# Binding a helical site on a Bacteroidales acetyltransferase domain protein

A tryptophan juts from a helix near the N-terminus of the target, a maltose/galactoside acetyltransferase domain-containing protein from Bacteroidales. That helix and a nearby loop and strand form the site for a 69-residue minibinder.

Target sequence: MRKLFYVFYTCWIRKNFKQMNGIVKSPIFLCGGKYISIGQNTIIGRNVCLQCWDKYKNESFYPELSIGHNSSVRDDGHITCCNKILIGNGVRIGPKVLITDNSHGASTRELLELNPIERPLFSKGPVIIEDNVWIGEKASIMPNVKIGKGAIIGANSVVTKDVSSYSIVGGNPARVLKQL

Starting binder sequence: SDEETVEAVEQIEDPDIMDKIGEKVVEIADDLVEEAKEEQGGEPTDLERHELFKIAFLERLKWAKENRQ

Predicted structure:
């Protein structure tokens, strides 16, 4: 019963995406779906939040969020984009993972004098997650990070820098634990 | 999960029931959303849309069971 429900729910919500060739396990929290492409056999878990911001206050953005084929975003995941987030094929994203290409955290003294909610939205750079990456539960992938093919991100890790292909990283900030 | 996927396929063995559900559920859900927009003067939230779709699905499933061929 629930799996048939997900099939028809996905059929109904597909029009809200740029491209939706996968399955959504509802409910989904969707903003800017016209900038979001989901490949074949990719599964979006329950309570996942997918956000593409094309405007924030008086600034305009041109976001792109894509997830390739045979990937998954497990339950309660949060992907927020105002620039570019590209996720490849065969990527497994564990529950409660954050992936963001943006922040309000400008680091100049002038901006720090402002109330945080009044600070502009910035992207320090895109997030690129290559094929066959496995991201552990509750990890955070921060802006301007490239995660190389086949890498493993440990649970609860905060990734602030690029991760080499076929490496295992963990911690906050994440560090290389093993290079395979 | 793999078990959940297998269970869904096994629960719906009659292709005629699947086709009957699919014919109308999207239309019923869209109608319910439009009715909600008119009643509350604005777009339903994502959770409200989810509940309206659930209503449409269950109504159509009940109809399909009662009209099984």
């Amino acid at each position: 019963m629930r799996k048939l429900f997900y099939v028809f729910y996905t059929c109904w919500i597909r029009k809200n995406f740029k491209q939706m060739n996968g399955i959504v396990k509802s409910p989904i929290f969707l903003c800017g779906g016209k900038y979001i492409s989901i490949g074949q056999n990719t599964i979006i878990g329950r309570n996942v939040c997918l956000q593409c911001w094309d405007k924030y206050k008086n600034e305009s953005f041109y976001p792109e969020l894509s997830i390739g084929h045979n990937s998954s975003v497990r339950d309660d995941g949060h992907i927020t984009c105002c620039n570019k987030i590209l996720i490849g094929n065969g990527v497994r994203i564990g529950p409660k993972v954050l992936i963001t290409d943006n922040s309000h955290g400008a680091s100049t003294r002038e901006l720090l004098e402002l109330n945080p909610i009044e600070r502009p939205l910035f992207s320090k750079g895109p997030v690129i997650i290559e094929d066959n990456v496995w991201i552990g539960e509750k990890a955070s992938i921060m802006p301007n990070v490239k995660i190389g093919k086949g890498a493993i991100i440990g649970a609860n890790s905060v990734v602030t820098k690029d991760v080499s292909s076929y490496s295992i990283v963990g911690g906050n900030p994440a560090r290389v634990l093993k290079q395979l | 999960s793999d078990e959940e996927t297998v269970e869904a396929v096994e629960q719906i063995e009659d292709p005629d029931i699947m086709d009957k559900i699919g014919e109308k559920v999207v239309e019923i859900a869209d109608d319910l959303v439009e009715e909600a927009k008119e009643e509350q003067g604005g777009e339903p939230t994502d959770l409200e849309r989810h509940e309206l779709f659930k209503i449409a699905f269950l109504e159509r499933l009940k109809w399909a069971k009662e009209n099984r061929q």

All structures and outcomes here come from a structure prediction model, so real binding may differ.

At the start, binder helix 2 lies along the target's L4, F8, W12 and K15. Binder helix 3 meets the target's F5, F8, Y9 and W12 and reaches S26, P27 and F29. Each candidate is made from the reference, meaning the best design so far, and is compared with it. All changes are in the binder.

## 1. E38A

Problem: What happens when E38A trims a glutamate in helix 2 to alanine?

Solution: The candidate is predicted to bind about as well as the reference. Neither side chain keeps up a contact with the target, which probably explains why removing the charge matters so little. The starting design remains the reference.

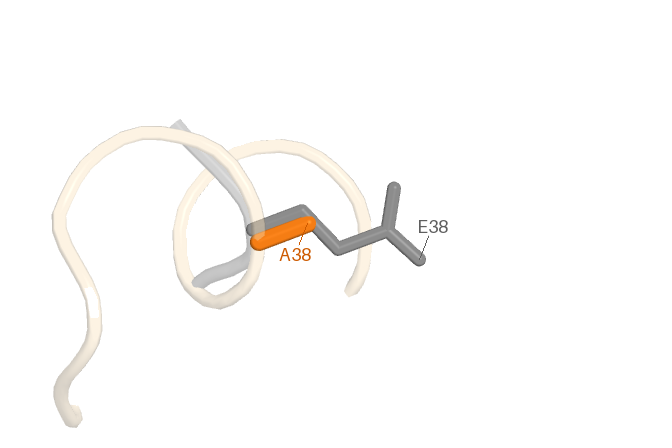
E38A has no target residue near enough to draw; close-ups show the old side chain in gray, the new in orange and target residues in blue. These views use one predicted model apiece and draw its polar contacts as dashes; the text follows the consensus of the predictions, so the two can differ.

## 2. Q11E

Problem: Q11E gives helix 1 a negative charge in place of a neutral amide. How does the candidate fare?

Solution: It is predicted to bind better. Contacts do not explain this, since neither residue touches the target consistently. A longer-range attraction to the target's nearby R2 is possible, but only a guess. Q11E is carried forward.

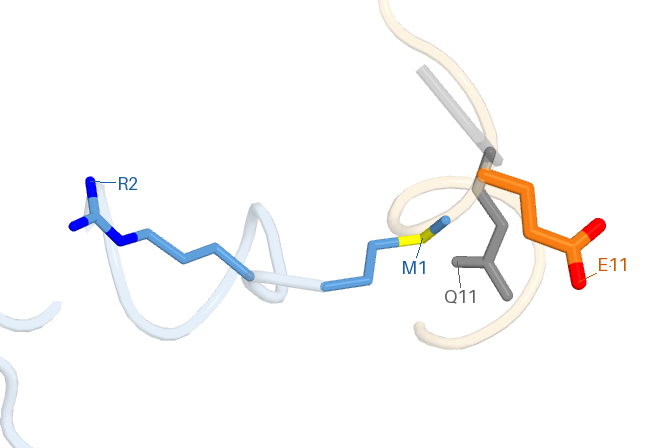
Q11E is shown with target residues M1 and R2.

## 3. F53I

Problem: What follows when F53I exchanges an aromatic ring in helix 3 for a branched aliphatic side chain?

Solution: The candidate is predicted to bind far worse. The binder's F53 nestles among four aromatic target residues, F5, F8, Y9 and W12, and with isoleucine the model cannot place the binder reliably. Isoleucine is hydrophobic too, so the loss probably reflects its smaller size and lack of a flat ring. F53 stays.

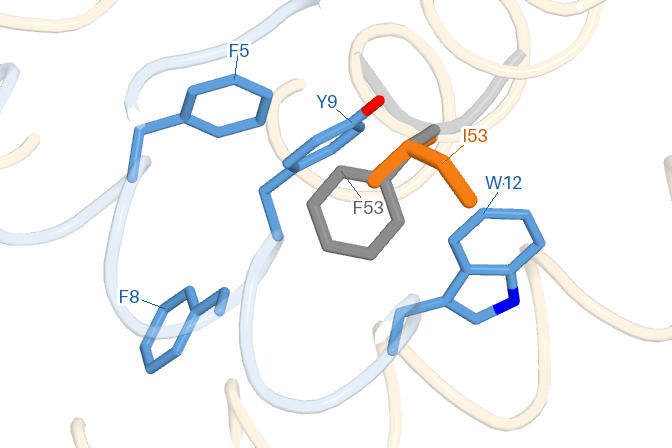
F53I is shown among target residues F5, F8, Y9 and W12.

## 4. H50Y

Problem: H50Y replaces a histidine in helix 3 with tyrosine. What is the effect?

Solution: Far worse binding is predicted. In the reference, the binder's H50 rests against the target loop at S26 and P27, whereas the candidate has no dependable bound arrangement. The longer tyrosine may be unable to reproduce the fit of histidine's compact, polar ring. The change is dropped.

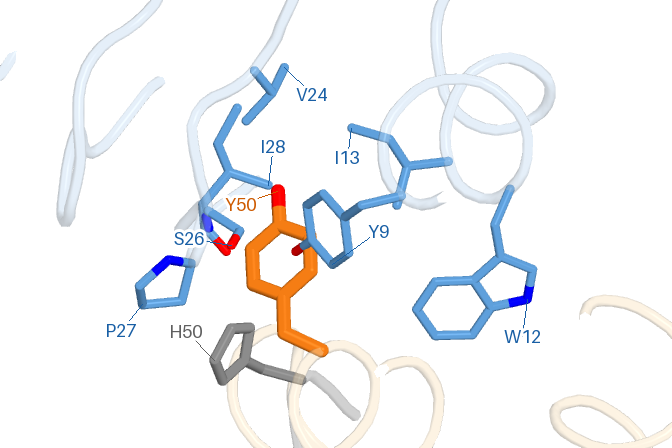
H50Y is laid onto the earlier design's pose, with target residues including Y9, W12, S26 and P27.

## 5. D30V and F53R

Problem: How does a candidate fare with both D30V in helix 2 and F53R in helix 3?

Solution: It is predicted to bind far worse, and its position on the target becomes uncertain. The binder's D30 makes a hydrogen bond to the target's W12 and a salt bridge with K15, neither of which a valine side chain can form. F53R meanwhile brings a charge into the aromatic cluster. Either change could be responsible, and neither is kept.

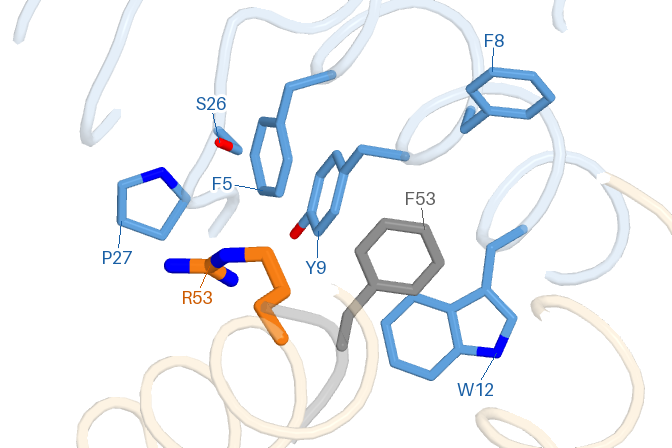
F53R is laid onto the earlier design's pose, with target residues including F5, F8, Y9 and W12.

## 6. A29V

Problem: A29V adds two methyl groups to a side chain in helix 2. What results?

Solution: This candidate is predicted to bind far worse. The binder's A29 sits against the target's W12, and valine leaves the model without a trustworthy complex. A likely reading is that alanine leaves just enough room for the broad indole ring, which a branched side chain would crowd. A29 stays.

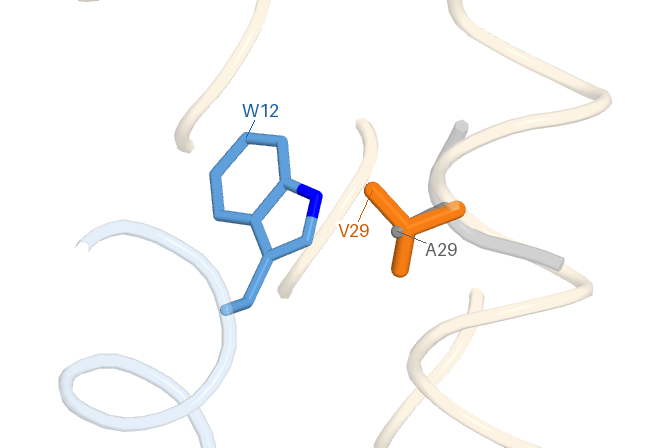
A29V is shown beside target residue W12.

## 7. F57L

Problem: What does F57L, from phenylalanine to leucine in helix 3, do?

Solution: The candidate is predicted to bind worse. Leucine still touches the target's F5 and F8, as phenylalanine does. Elsewhere, the binder's T5 and V6 pick up contacts with the target's F5 and R2 respectively, while the binder's V25 loses the target's F8. Leucine may cover the two target rings less fully, with the new contacts failing to compensate. The reference stands.

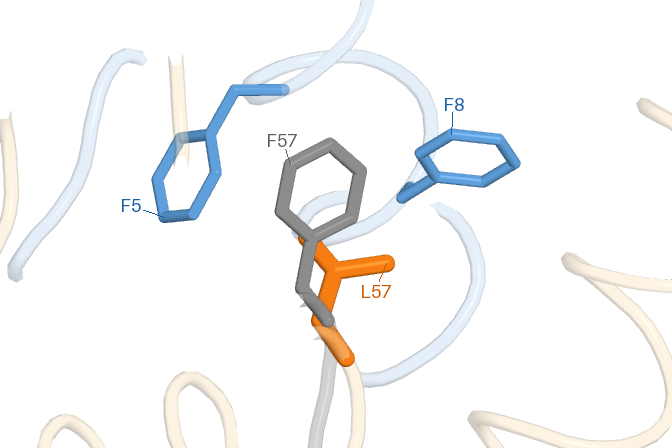
F57L is shown with target residues F5 and F8.

## 8. F53W

Problem: F53W keeps position 53 aromatic and enlarges its ring system. How does this compare with the reference?

Solution: Binding is predicted to be far worse. Phenylalanine fits among the target's F5, F8, Y9 and W12, but tryptophan yields no reliable placement. Taken with F53I, this suggests a pocket that selects for size and shape, where being hydrophobic or aromatic is not enough. F53 is retained.

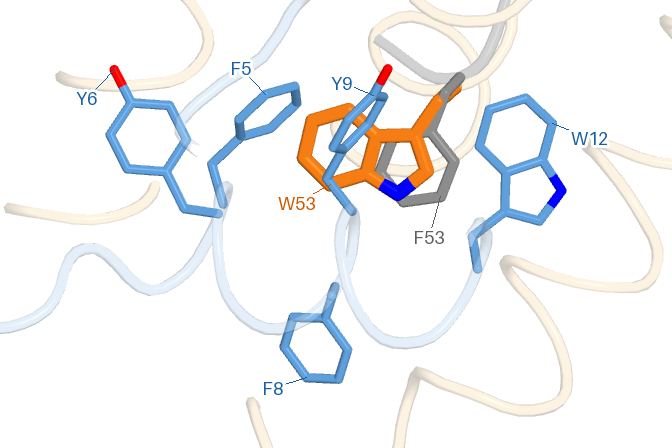
F53W is laid onto the earlier design's pose, with target residues F5, Y6, F8, Y9 and W12.

## 9. G22M

Problem: What happens when G22M puts a long side chain in place of a glycine in helix 2?

Solution: The candidate is predicted to bind far better. Glycine only grazes the target's F8, while methionine lies against both F8 and C11. The target's L4 also changes partners, gaining the binder's E10 and losing its M18. The flexible methionine probably covers nonpolar surface that glycine leaves open, and replacing glycine may steady the helix too. G22M joins Q11E in the reference.

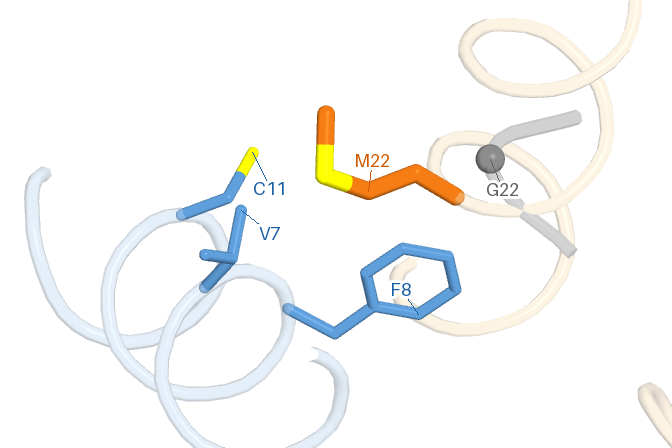
G22M is shown with target residues V7, F8 and C11.

## 10. V26M and R68Y

Problem: V26M in helix 2 comes with R68Y in the binder's C-terminal loop. What is their joint effect?

Solution: Better binding is predicted. Valine at position 26 touches the target's W12, and methionine keeps that contact while reaching C11 as well. Position 68 has no lasting target contact before or after. The added packing makes V26M the more plausible cause, but no candidate separates the two changes. Both are carried forward.

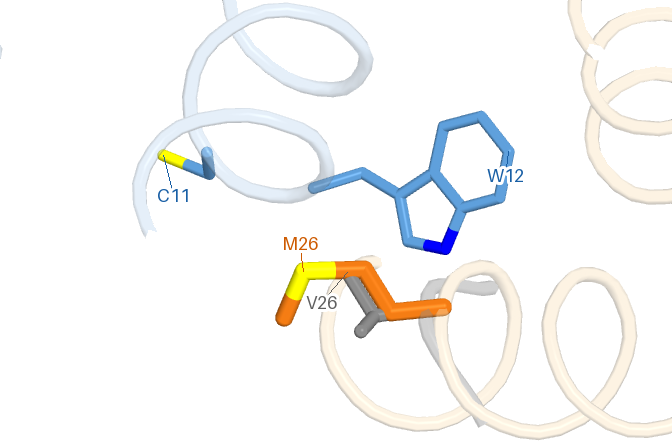
V26M is shown with target residues C11 and W12.

## 11. E10Y and F53V

Problem: What comes of combining E10Y in helix 1 with F53V in helix 3?

Solution: The candidate is predicted to bind far worse, with no convincing docked structure. In the reference, the binder's E10 hydrogen-bonds to the backbone of the target's M1 and leans on L4, while the binder's F53 fills the aromatic cluster. The earlier results at position 53 cast suspicion on valine, though the share due to E10Y is unknown. Both changes are dropped.

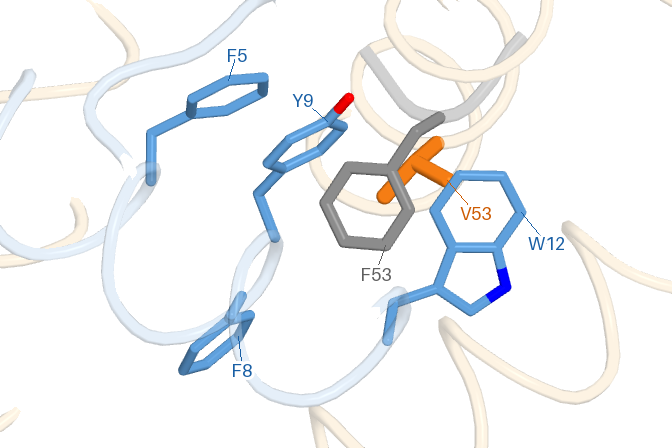
F53V is laid onto the earlier design's pose, with target residues F5, F8, Y9 and W12.

## 12. H50F

Problem: H50F replaces the polar ring at position 50 with a nonpolar one. How does the candidate do?

Solution: It is predicted to bind far worse. In the current reference, H50 touches the target's F5, Y9 and P27 and hydrogen-bonds to S26. Phenylalanine keeps the packing but cannot make the bond. The binder's L47 also loses the target's P27 and F29, and the binder's R49 loses the target's W12. Since tyrosine fares poorly too, histidine's small ring and the placement of its nitrogens may help seat this end of helix 3. H50 stays.

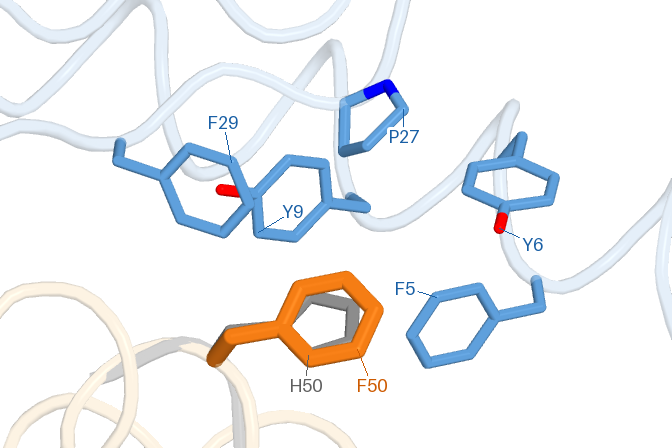
H50F is shown with the old binder laid onto the new pose, near target residues F5, Y6, Y9, P27 and F29.

## 13. V6G

Problem: What is the effect of V6G, from valine to glycine in helix 1?

Solution: Worse binding is predicted. Valine rests against the target's M1, which glycine hardly reaches. The target's L4 loses its packing with the binder's E10 and regains the binder's M18. The cost may come from reduced hydrophobic contact, from glycine loosening the helix, or from both. The reference is unchanged.

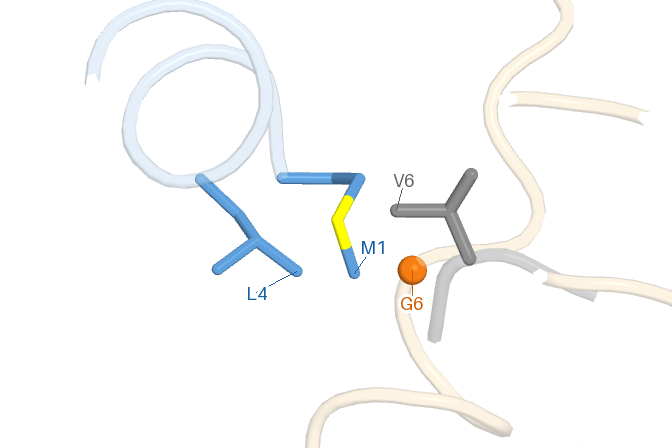
V6G is shown with target residues M1 and L4.

## 14. M22R and E59A

Problem: M22R adds a positive charge to helix 2, and E59A removes a negative one from helix 3. What follows?

Solution: Predicted binding is essentially unchanged. Arginine lies against the target's F8 and C11 as methionine does, and position 59 has no regular target contact in either form. Arginine's hydrocarbon stem can plausibly stand in for methionine, which suggests that reach matters most here, although an offsetting effect of E59A cannot be excluded. Neither change is adopted.

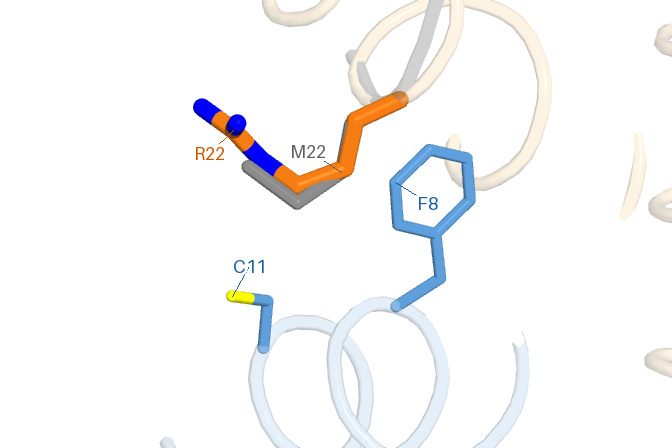
M22R is shown with target residues F8 and C11.

## 15. V9I and L58K

Problem: How does the candidate with V9I in helix 1 and L58K in helix 3 compare?

Solution: It is predicted to bind about as well as the reference. Valine and isoleucine at position 9 both merely brush the target's L4, and neither leucine nor lysine at 58 engages the target consistently. Both positions appear peripheral, and the reference keeps V9 and L58.

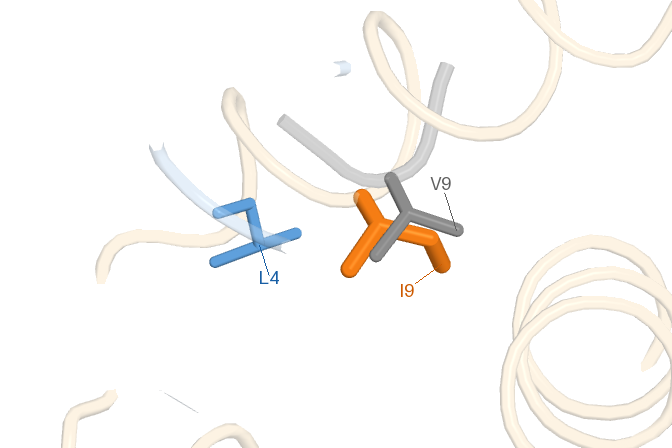
V9I is shown beside target residue L4.

## 16. F57M

Problem: What happens when F57M puts a flexible methionine at position 57?

Solution: The candidate is predicted to bind worse. Both side chains touch the target's L4, F5 and F8, so the contact partners alone do not explain the difference. Together with F57L, the result suggests that a rigid, flat ring suits the target's phenylalanines better than a nonaromatic chain does. F57 stays.

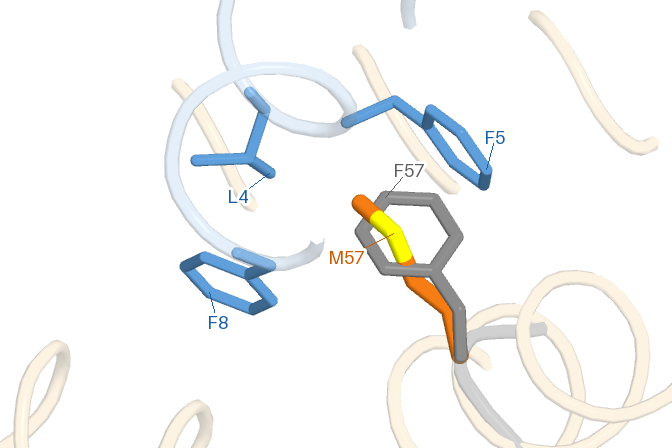
F57M is shown with target residues L4, F5 and F8.

## 17. D46G and F57A

Problem: D46G and F57A both lie in helix 3. What do they do together?

Solution: The candidate is predicted to bind far worse, and the model gives no secure placement. In the reference, the binder's D46 touches the target's F29 and hydrogen-bonds to the backbone of L30, while the binder's F57 covers the target's L4, F5 and F8. The changes remove most of both side chains, probably weakening two separate parts of the interface, but their individual costs are unknown. Neither is kept.

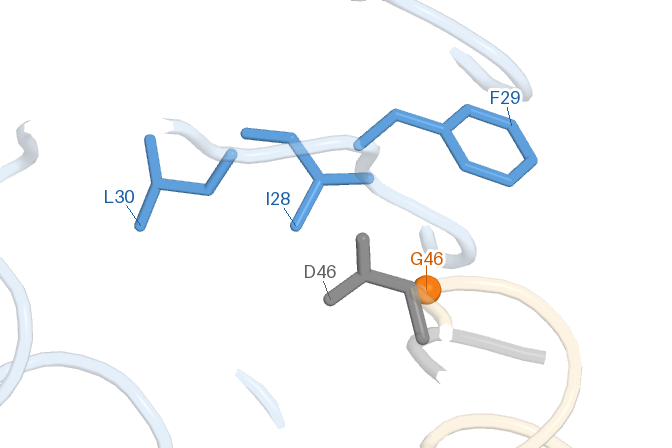
D46G is shown with target residues I28, F29 and L30.

## The final design

The best design overall is candidate 10, which carries Q11E, G22M, V26M and R68Y. It is predicted to bind far better than the starting design, and its interface is modelled with confidence.

Final binder sequence: SDEETVEAVEEIEDPDIMDKIMEKVMEIADDLVEEAKEEQGGEPTDLERHELFKIAFLERLKWAKENYQ

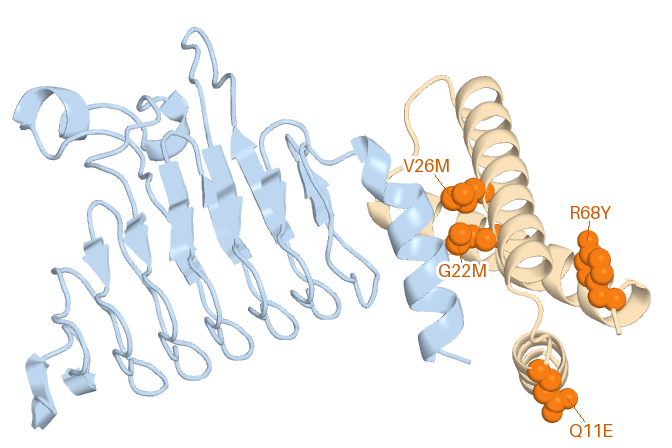
The whole final complex shows the target in pale blue, the binder in pale orange and side chains that differ from the start as orange spheres.

## What this target wants from a binder

The predictions favor a close fit around the target's aromatic F5, F8, Y9 and W12. At the centre they favor phenylalanine at binder position 53, and another at 57, where leucine and methionine keep the contacts yet are predicted to bind worse. Beside the target's W12 they favor a small alanine at binder position 29.

Polar contacts border this core. Histidine is favored at binder position 50, where it can both pack and hydrogen-bond to the target's S26. The binder's D30 bonds to the target's W12 and K15, and its D46 to the backbone of the target's L30, though neither aspartate is tested alone.

Along helix 2, the predictions favor a long side chain at 22 that reaches the target's F8 and C11, and possibly methionine at 26. In helix 1, they prefer valine to glycine at 6 and, for unclear reasons, glutamate to glutamine at 11. Binder positions 9, 38, 58 and 59 appear tolerant of the changes tried. The predictions argue against resizing the binder's F53, removing the ring of F57, enlarging A29 or exchanging H50 for a bigger aromatic residue.